# Fitting a nanobody to a Limosilactobacillus dUTPase

Target, dUTPase from Limosilactobacillus: MINWTTLLHQVIDLELDVDEAKELTIGPEARKQTIFVALDVELAKLANSNGWFNVLDQPTEDAPKAFEHYLKSLELLLLFSAKQQWTHLIVMDQKQWDLIKRTKPTTKLADLNKQYLAIKHFLNDAYYNHRQESFRHAWHLLIKWGMVDLGFSSEEITTKYKELIEQQRAHWVKD

Starting binder, a 113-residue nanobody (VHH): DVQLQASGGGSVQAGGSLRLSCVASQNLSIFFQVGWYRQVPGSQRERVALIQVGRTNYAGSVEGRFTISRDNAKNSIYLQMNNLKPEDSAVYYCRAARRKDYWGQGTQVTVSS

Structure prediction before any mutation:
Amino acid sequence: MINWTTLLHQVIDLELDVDEAKELTIGPEARKQTIFVALDVELAKLANSNGWFNVLDQPTEDAPKAFEHYLKSLELLLLFSAKQQWTHLIVMDQKQWDLIKRTKPTTKLADLNKQYLAIKHFLNDAYYNHRQESFRHAWHLLIKWGMVDLGFSSEEITTKYKELIEQQRAHWVKD
Amino acid sequence: DVQLQASGGGSVQAGGSLRLSCVASQNLSIFFQVGWYRQVPGSQRERVALIQVGRTNYAGSVEGRFTISRDNAKNSIYLQMNNLKPEDSAVYYCRAARRKDYWGQGTQVTVSS
Repeated sequence: MINWTTLLHQVIDLELDVDEAKELTIGPEARKQTIFVALDVELAKLANSNGWFNVLDQPTEDAPKAFEHYLKSLELLLLFSAKQQWTHLIVMDQKQWDLIKRTKPTTKLADLNKQYLAIKHFLNDAYYNHRQESFRHAWHLLIKWGMVDLGFSSEEITTKYKELIEQQRAHWVKD
Repeated sequence: DVQLQASGGGSVQAGGSLRLSCVASQNLSIFFQVGWYRQVPGSQRERVALIQVGRTNYAGSVEGRFTISRDNAKNSIYLQMNNLKPEDSAVYYCRAARRKDYWGQGTQVTVSS
């Protein structure tokens, strides 16, 4: 099982380092909204990497970018949990982990649509109505999406998330 | 962890037909996109045909002549190529996409005038 608390601390430390190098002078609520908007964009980019919903446009062929957008979605959702003081909600026991890991991959168009819309609904409900259970549902759906539907391994996520954090730190801190 | 094995290429005269096959080592139904691509030496790989969750897309140069299909029960992707032209000569690669792109090893198609 992934140590989500470790990944949470990595993105918190990254934000602190980036702010020291390039201060973001906005209030706490504006910062939270900025993180939430960034998360919304990354979730859309993740969906677009597979492009199941392109009914009018040419299909996208960005599958190699799916992992990048998944990792960015993880870091932003974890950082959002810190801004909401909901970091206790990201903790997952082995029983919950096993239940998620046993789910079947979602492959049908209608079900992919429902999953995406559910994540968006629960995140918005969590933000606007301060509902911790809605955040937990969105969190579990995001884990399922990456690890079950897309088949990313715990080792891949842990290793590449840390690499992403270090690449982002190096970009901001060295400049 | 997914292997794709392409076959069915060969040499034909212009106007002829070939059927390419690509067999996946795992359950094909989990892939969001499956397709055929082709490459002439020194050029970029180009899309020929793509299935994306029930919709098919073709390159303009092959539309009406080529038909892509998938058979999830046989874990196979097919490309029926009719009325072949010398400009269709290339190495044809099958593709399946989920968390990343998986590519077949390629099968040579040669169309003589």

Residues are numbered sequentially along each chain, not by an antibody convention. The site combines a long target loop, G51 to D62, with nearby helices and turns that present N50, L109, L112 and L150. The binder's CDR1 and CDR2 reach both the loop and these hydrophobic side chains, its framework residues Y37 and R47 meet target E61, and its CDR3 extends toward target F152 and E156.

All structures here are predicted, and every change in binding is a computational estimate, not a measurement. Each design is made from the running best and compared with it.

## CDR2 and the flanking loops

The first design combines V53T, R95N and R99K and is a poorer predicted binder. In the starting complex, binder V53 rests against target W52 and L109, while R95 and R99 form salt bridges with target E61 and E156. Threonine adds polarity to a hydrophobic contact and asparagine removes a charge, whereas lysine keeps one. The variant cannot be placed reliably, so its contacts are unknown and no single mutation can be blamed.

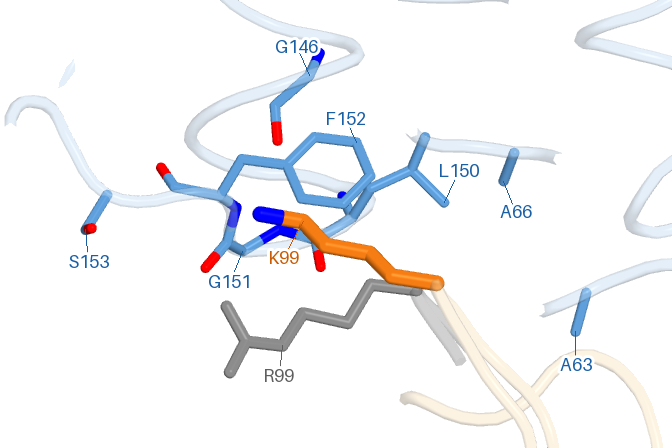
R99K near target L150, G151 and F152, with the variant laid onto the earlier pose, the old side chain in gray, the new one in orange and target residues in blue. The close-ups each come from a single predicted structure, whose polar contacts are dashed; a bond that most other predictions lack is treated as absent in the text.

With I30L, V53Y and R95I, the nanobody is a far poorer predicted binder. These mutations reshape the side chain touching target T107, put a large phenolic ring beside target W52 and L109, and again remove a charge that pairs with target E61. Any of them could contribute, and the modelled complex is too uncertain to say which.

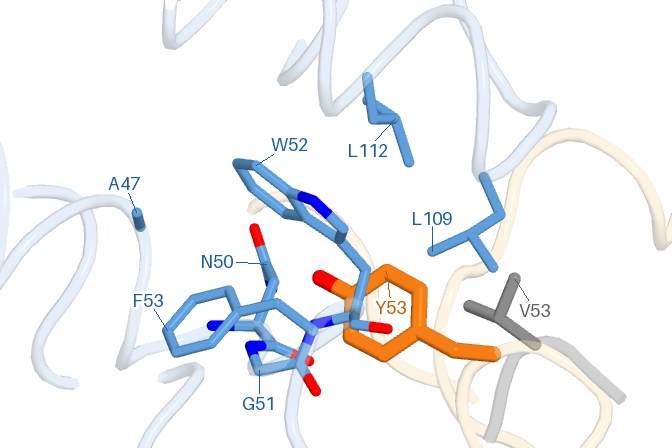
V53Y near target N50, W52, L109 and L112, with the variant laid onto the earlier pose.

## Along target P59 and E61

L50Y alone gives a poorer predicted binder. Binder L50 lies against target P59, and no dependable binding mode emerges with tyrosine in its place. The longer, stiffer side chain may not fit where leucine does.

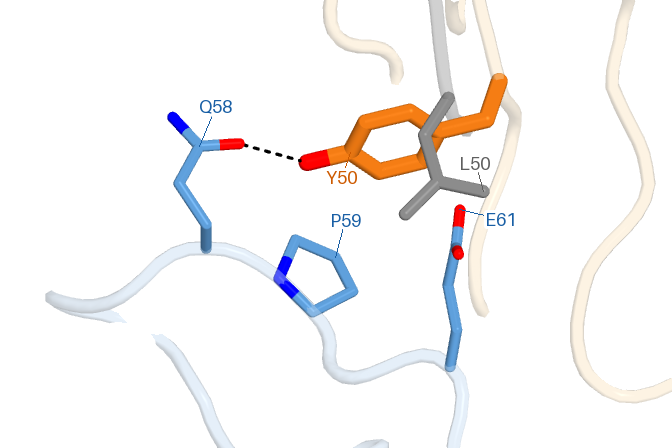
L50Y beside target Q58, P59 and E61.

N57F yields a better predicted binder and becomes the running best. Binder position 57 touches target P59 both before and after, so the partner stays the same while the chemistry changes. Aromatic faces associate well with proline rings, and phenylalanine probably offers a more suitable surface than the polar amide of asparagine.

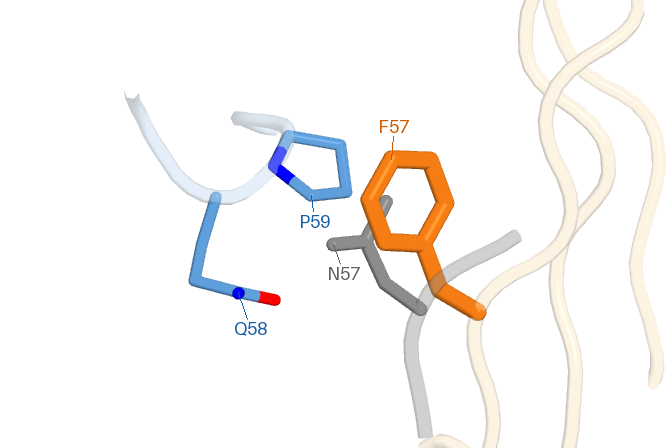
N57F beside target Q58 and P59.

The Q33Y design is a poorer predicted binder. Binder Q33 hydrogen-bonds to the backbone of target T60, whereas tyrosine bonds to the backbone of target E61 and A63 and leans on both residues. Its neighbours adjust: binder R47 and L50 gain close contact with E61 while Y37 and R95 lose it, and binder Q52 trades the backbone of target G51 for that of T60. The ring's new contacts apparently do not repay this rearrangement, and Q33 stays.

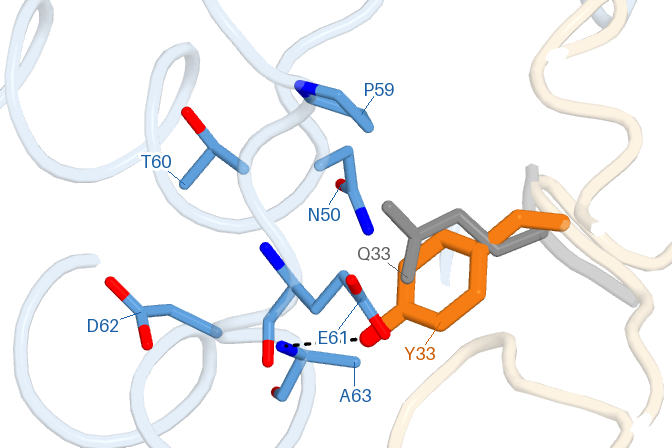
Q33Y beside target N50 and the stretch from P59 to A63.

## Around target N50, L112 and L150

Together, F32W, Q52N and R99S make a better predicted binder, and all three pass into the running best. Binder W32 keeps phenylalanine's contacts with target N50, L112 and L150, reaches D149 and, having an indole NH, can hydrogen-bond to the backbone of T106. The shorter binder N52 stays against target P59 but moves its hydrogen bonding from the G51 backbone to the backbone and side chain of N50.

Binder S99 lies against target L150 and F152 and bonds to the L150 backbone instead of G151. Arginine's salt bridge to target E156 disappears, but binder K100 supplies a replacement. Elsewhere, binder Q33 gains a bond to the target N50 backbone, while R55 and R98 lose bonds to target V55 and N50, respectively. The improvement belongs to the combination, since none of these mutations is tested alone.

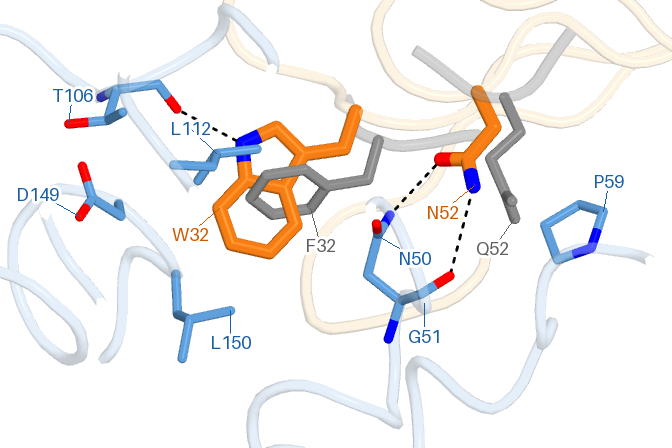
F32W and Q52N among target N50, G51, P59, T106, L112, D149 and L150.

V53I produces a poorer predicted binder. In the running best, binder V53 sits among target W52, K108, L109 and L112. Isoleucine keeps the other contacts but loses W52, which suggests that shape matters here as well as hydrophobicity.

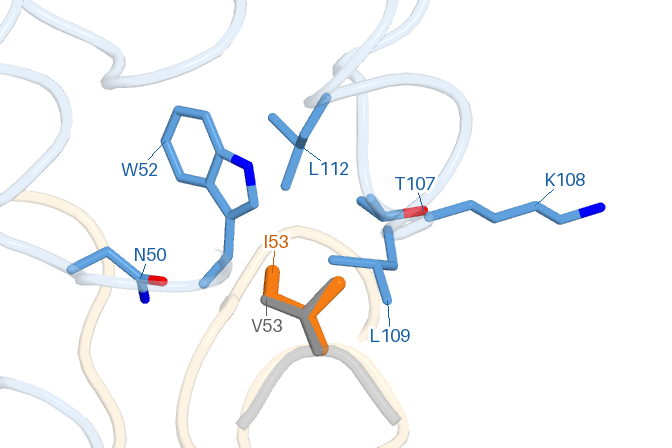
V53I among target W52, K108, L109 and L112.

With V53E, the design is a far poorer predicted binder. Its position on the target is uncertain, so no new contacts can be assigned. Although target K108 is nearby, valine's surroundings are largely nonpolar, and a carboxylate would probably lose its water there with little compensation.

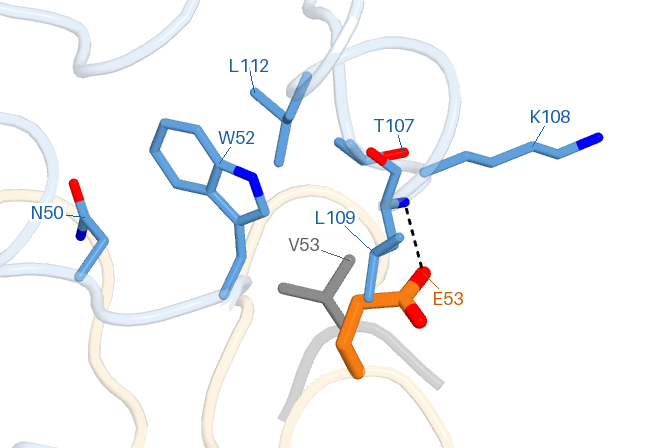
V53E near target W52, K108, L109 and L112.

V53F makes a better predicted binder and is carried into the running best. The ring keeps valine's contact with target L112 but exchanges W52, K108 and L109 for N50, T107 and L150. Binder W32 gives up target T106, L112 and D149 and meets A66 instead. Binder G54 now forms a backbone-to-backbone hydrogen bond with target T107, and binder R47 bonds to the backbone of target P59. A flat, nonpolar ring seems to allow a different seating of the nanobody that the branched isoleucine does not.

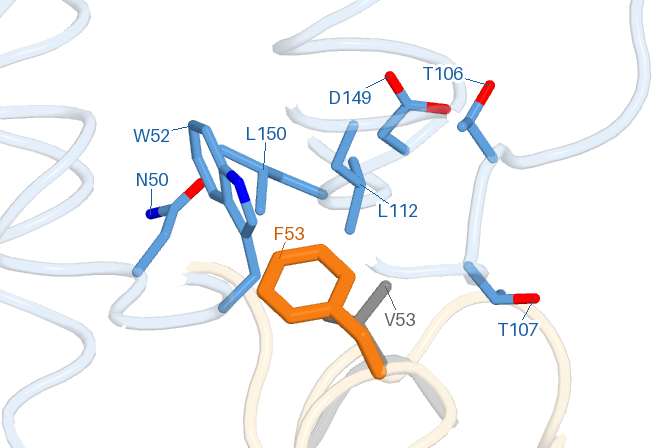
V53F among target N50, T107, L112 and L150, with the old binder laid onto the new pose.

## The rim near target G151

I30K leaves predicted binding about the same and is not kept. Isoleucine and lysine both only graze target L150 and G151, which may explain why such different side chains are interchangeable. Binder F53 gains contact with target W52, while binder R98 loses its bond to the target G151 backbone and its salt bridge with E156, with no clear net effect.

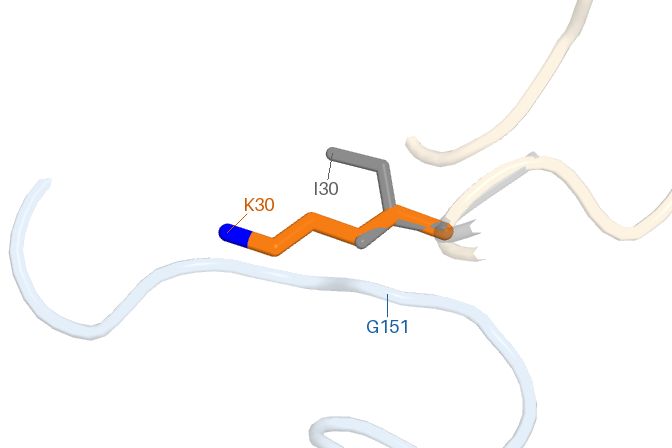
I30K beside target G151.

## The CDR2 turn and the CDR3 edge

G54S gives a far poorer predicted binder. Glycine's backbone bond with target T107 is lost, and serine finds no lasting partner. Binder F53 leaves target N50, binder R47 loses the P59 backbone, and binder W32 returns from target A66 to T106, L112 and D149. Much of the seating that came with V53F is thus undone. Glycine can adopt backbone angles that other residues find costly, and this turn may depend on them.

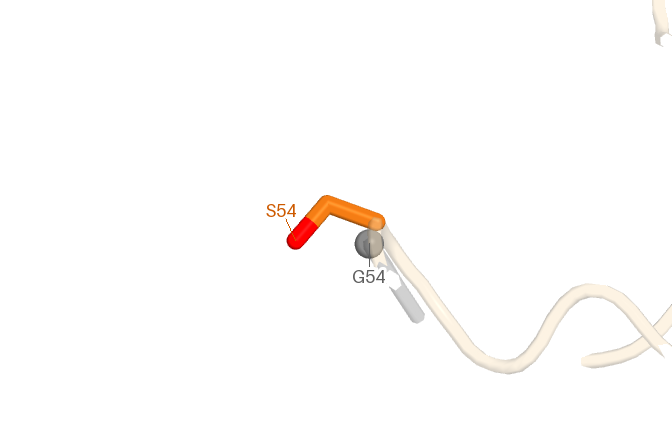
G54S, with the old binder laid onto the new pose and no target residue close enough to be drawn.

Combining G54S, T56I and D101E also results in a far poorer predicted binder. The bond to target T107 vanishes again, with the same changes at binder W32, R47 and F53. Binder position 56 has no persistent target contact as threonine or isoleucine. Binder D101 only brushes target A63 and P64, while the longer glutamate settles against P64. G54S alone could account for the decline, so this design says little about the other two mutations.

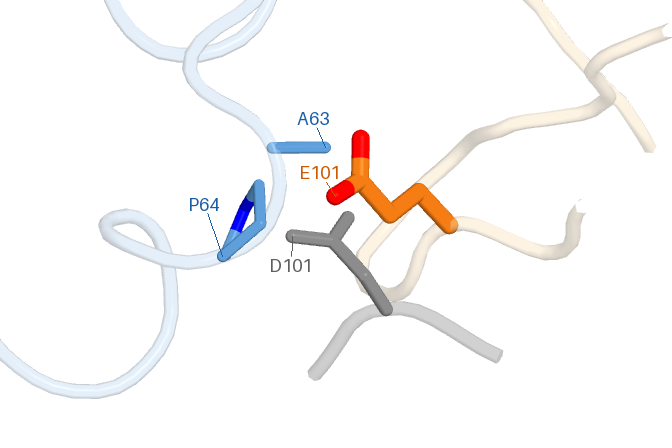
D101E beside target A63 and P64.

The design with G54S, R55Q and D101E is likewise a far poorer predicted binder. Binder R55 bonds to the backbone of target W52 and N54 and lies against L109, but glutamine here merely skims W52 and L109. Binder E101 again meets target P64. The T107 bond is absent, binder W32 shifts as before, and binder N52 and F53 lose their interactions with target N50. The pattern resembles that of G54S alone, although the other mutations may add to it.

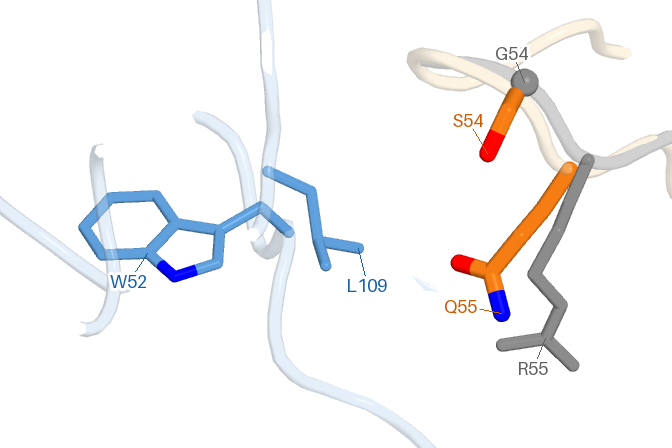
R55Q and G54S near target W52 and L109, with the old binder laid onto the new pose.

## Charged side chains around the site

F57R creates a far poorer predicted binder. Arginine leaves target P59, where phenylalanine rests, to form a salt bridge with target E61. Binder Y37 loses its hold on E61, Q33 switches from the target T60 backbone to that of E61 and A63, and W32 gains a bond to the target L150 backbone. The new ion pair appears to be a poor trade for covering the proline and preserving the existing network around E61.

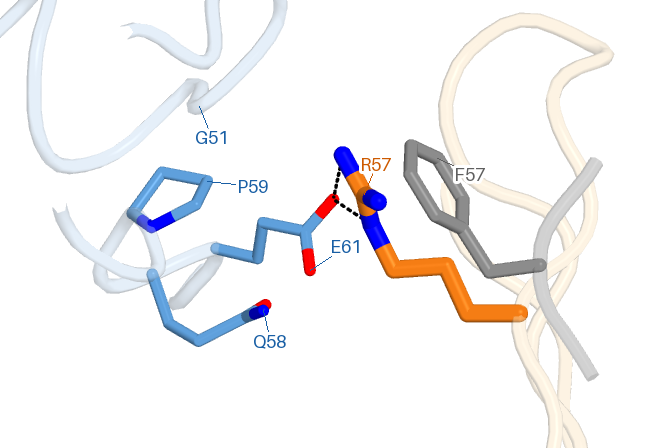
F57R near target Q58, P59 and E61.

On its own, D101E makes a far poorer predicted binder. The extra methylene preserves the charge and brings the side chain against target P64. Binder R95 gains a salt bridge with target E61, W32 trades target A66 for D149, and F53 touches target W52, but binder R47 and N52 lose their bonds to the backbone of target P59 and N50. The longer side chain may nudge the whole nanobody, though the contacts do not fully explain so large a decline.

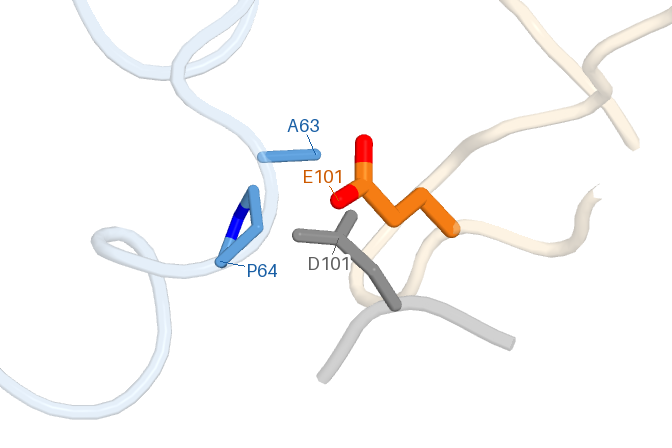
D101E on its own, beside target A63 and P64.

R55Q alone is about as good a predicted binder as the running best, which keeps arginine. Glutamine stays against target L109 but drops the bonds to the backbone of target W52 and N54, while binder F53 gains contact with W52. Those bonds seem dispensable, and the decline of the earlier design containing R55Q more likely comes from G54S and D101E.

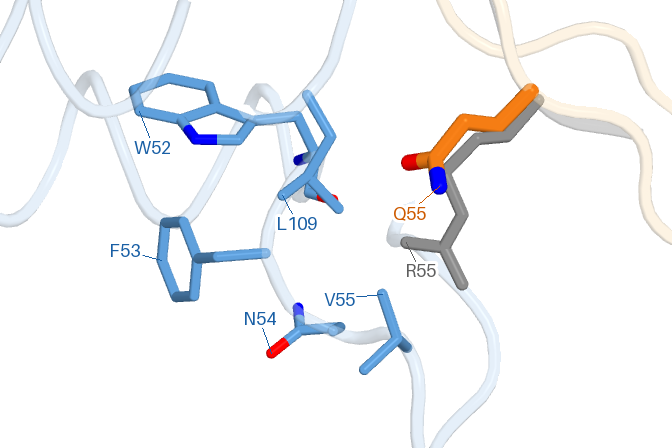
R55Q near target W52, N54 and L109.

W32F, G54M and R98Q together give a far poorer predicted binder. Binder F32 retains target N50 and L150 but falls short of A63 and A66. Binder M54 loses the bond to target T107, which F53 also stops touching. Binder Q98 gives up arginine's bond to the target G151 backbone and its salt bridge with E156. Losing the glycine is a plausible cause, given G54S, but the individual effects cannot be separated.

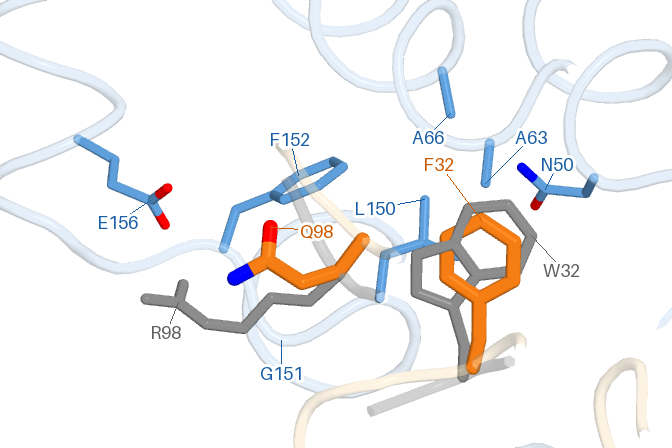
W32F and R98Q near target N50, A63, A66, L150, G151 and E156.

## The assembled interface

The best design overall carries F32W, Q52N, V53F, N57F and R99S. It is a far better predicted binder than the start, and its interface is modelled with confidence.

Its sequence is: DVQLQASGGGSVQAGGSLRLSCVASQNLSIFWQVGWYRQVPGSQRERVALINFGRTFYAGSVEGRFTISRDNAKNSIYLQMNNLKPEDSAVYYCRAARSKDYWGQGTQVTVSS

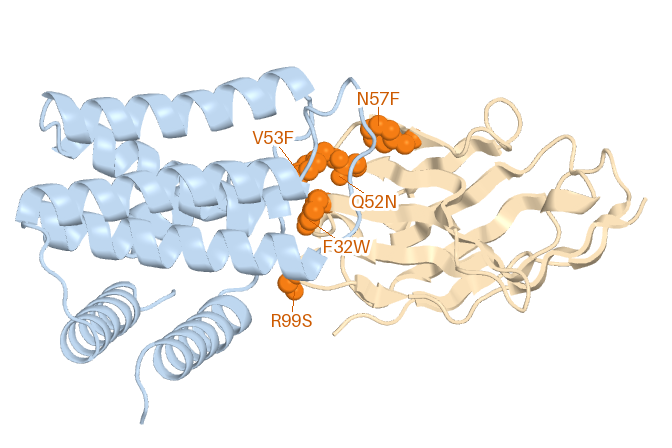
The whole final complex, with the target in pale blue, the binder in pale orange and the side chains that differ from the start as orange spheres.

The predictions favor aromatic cover at two places on this target: binder F53 against target N50, T107, L112 and L150, and binder F57 against target P59. They also favor glycine at binder position 54, whose backbone bonds to target T107. Binder W32 spans target N50, A63, A66 and L150, N52 bonds to the target N50 backbone, and S99 meets target F67, F152 and E156, although these three are supported only as a group.

Along the target's long loop, the favored arrangement keeps binder Q33 bonded to the T60 backbone, L50 against P59, and Y37, R47 and R95 around E61. At the CDR3 edge, the short D101 is preferred to glutamate. Binder positions 30 and 55 appear more forgiving, accepting lysine and glutamine, respectively.

The predictions disfavor isoleucine or an acid at binder position 53, replacing the glycine at 54, tyrosine at 33 or 50, and arginine at 57. On this surface, a new hydrogen bond or salt bridge seems worth little if it unseats the contacts around it.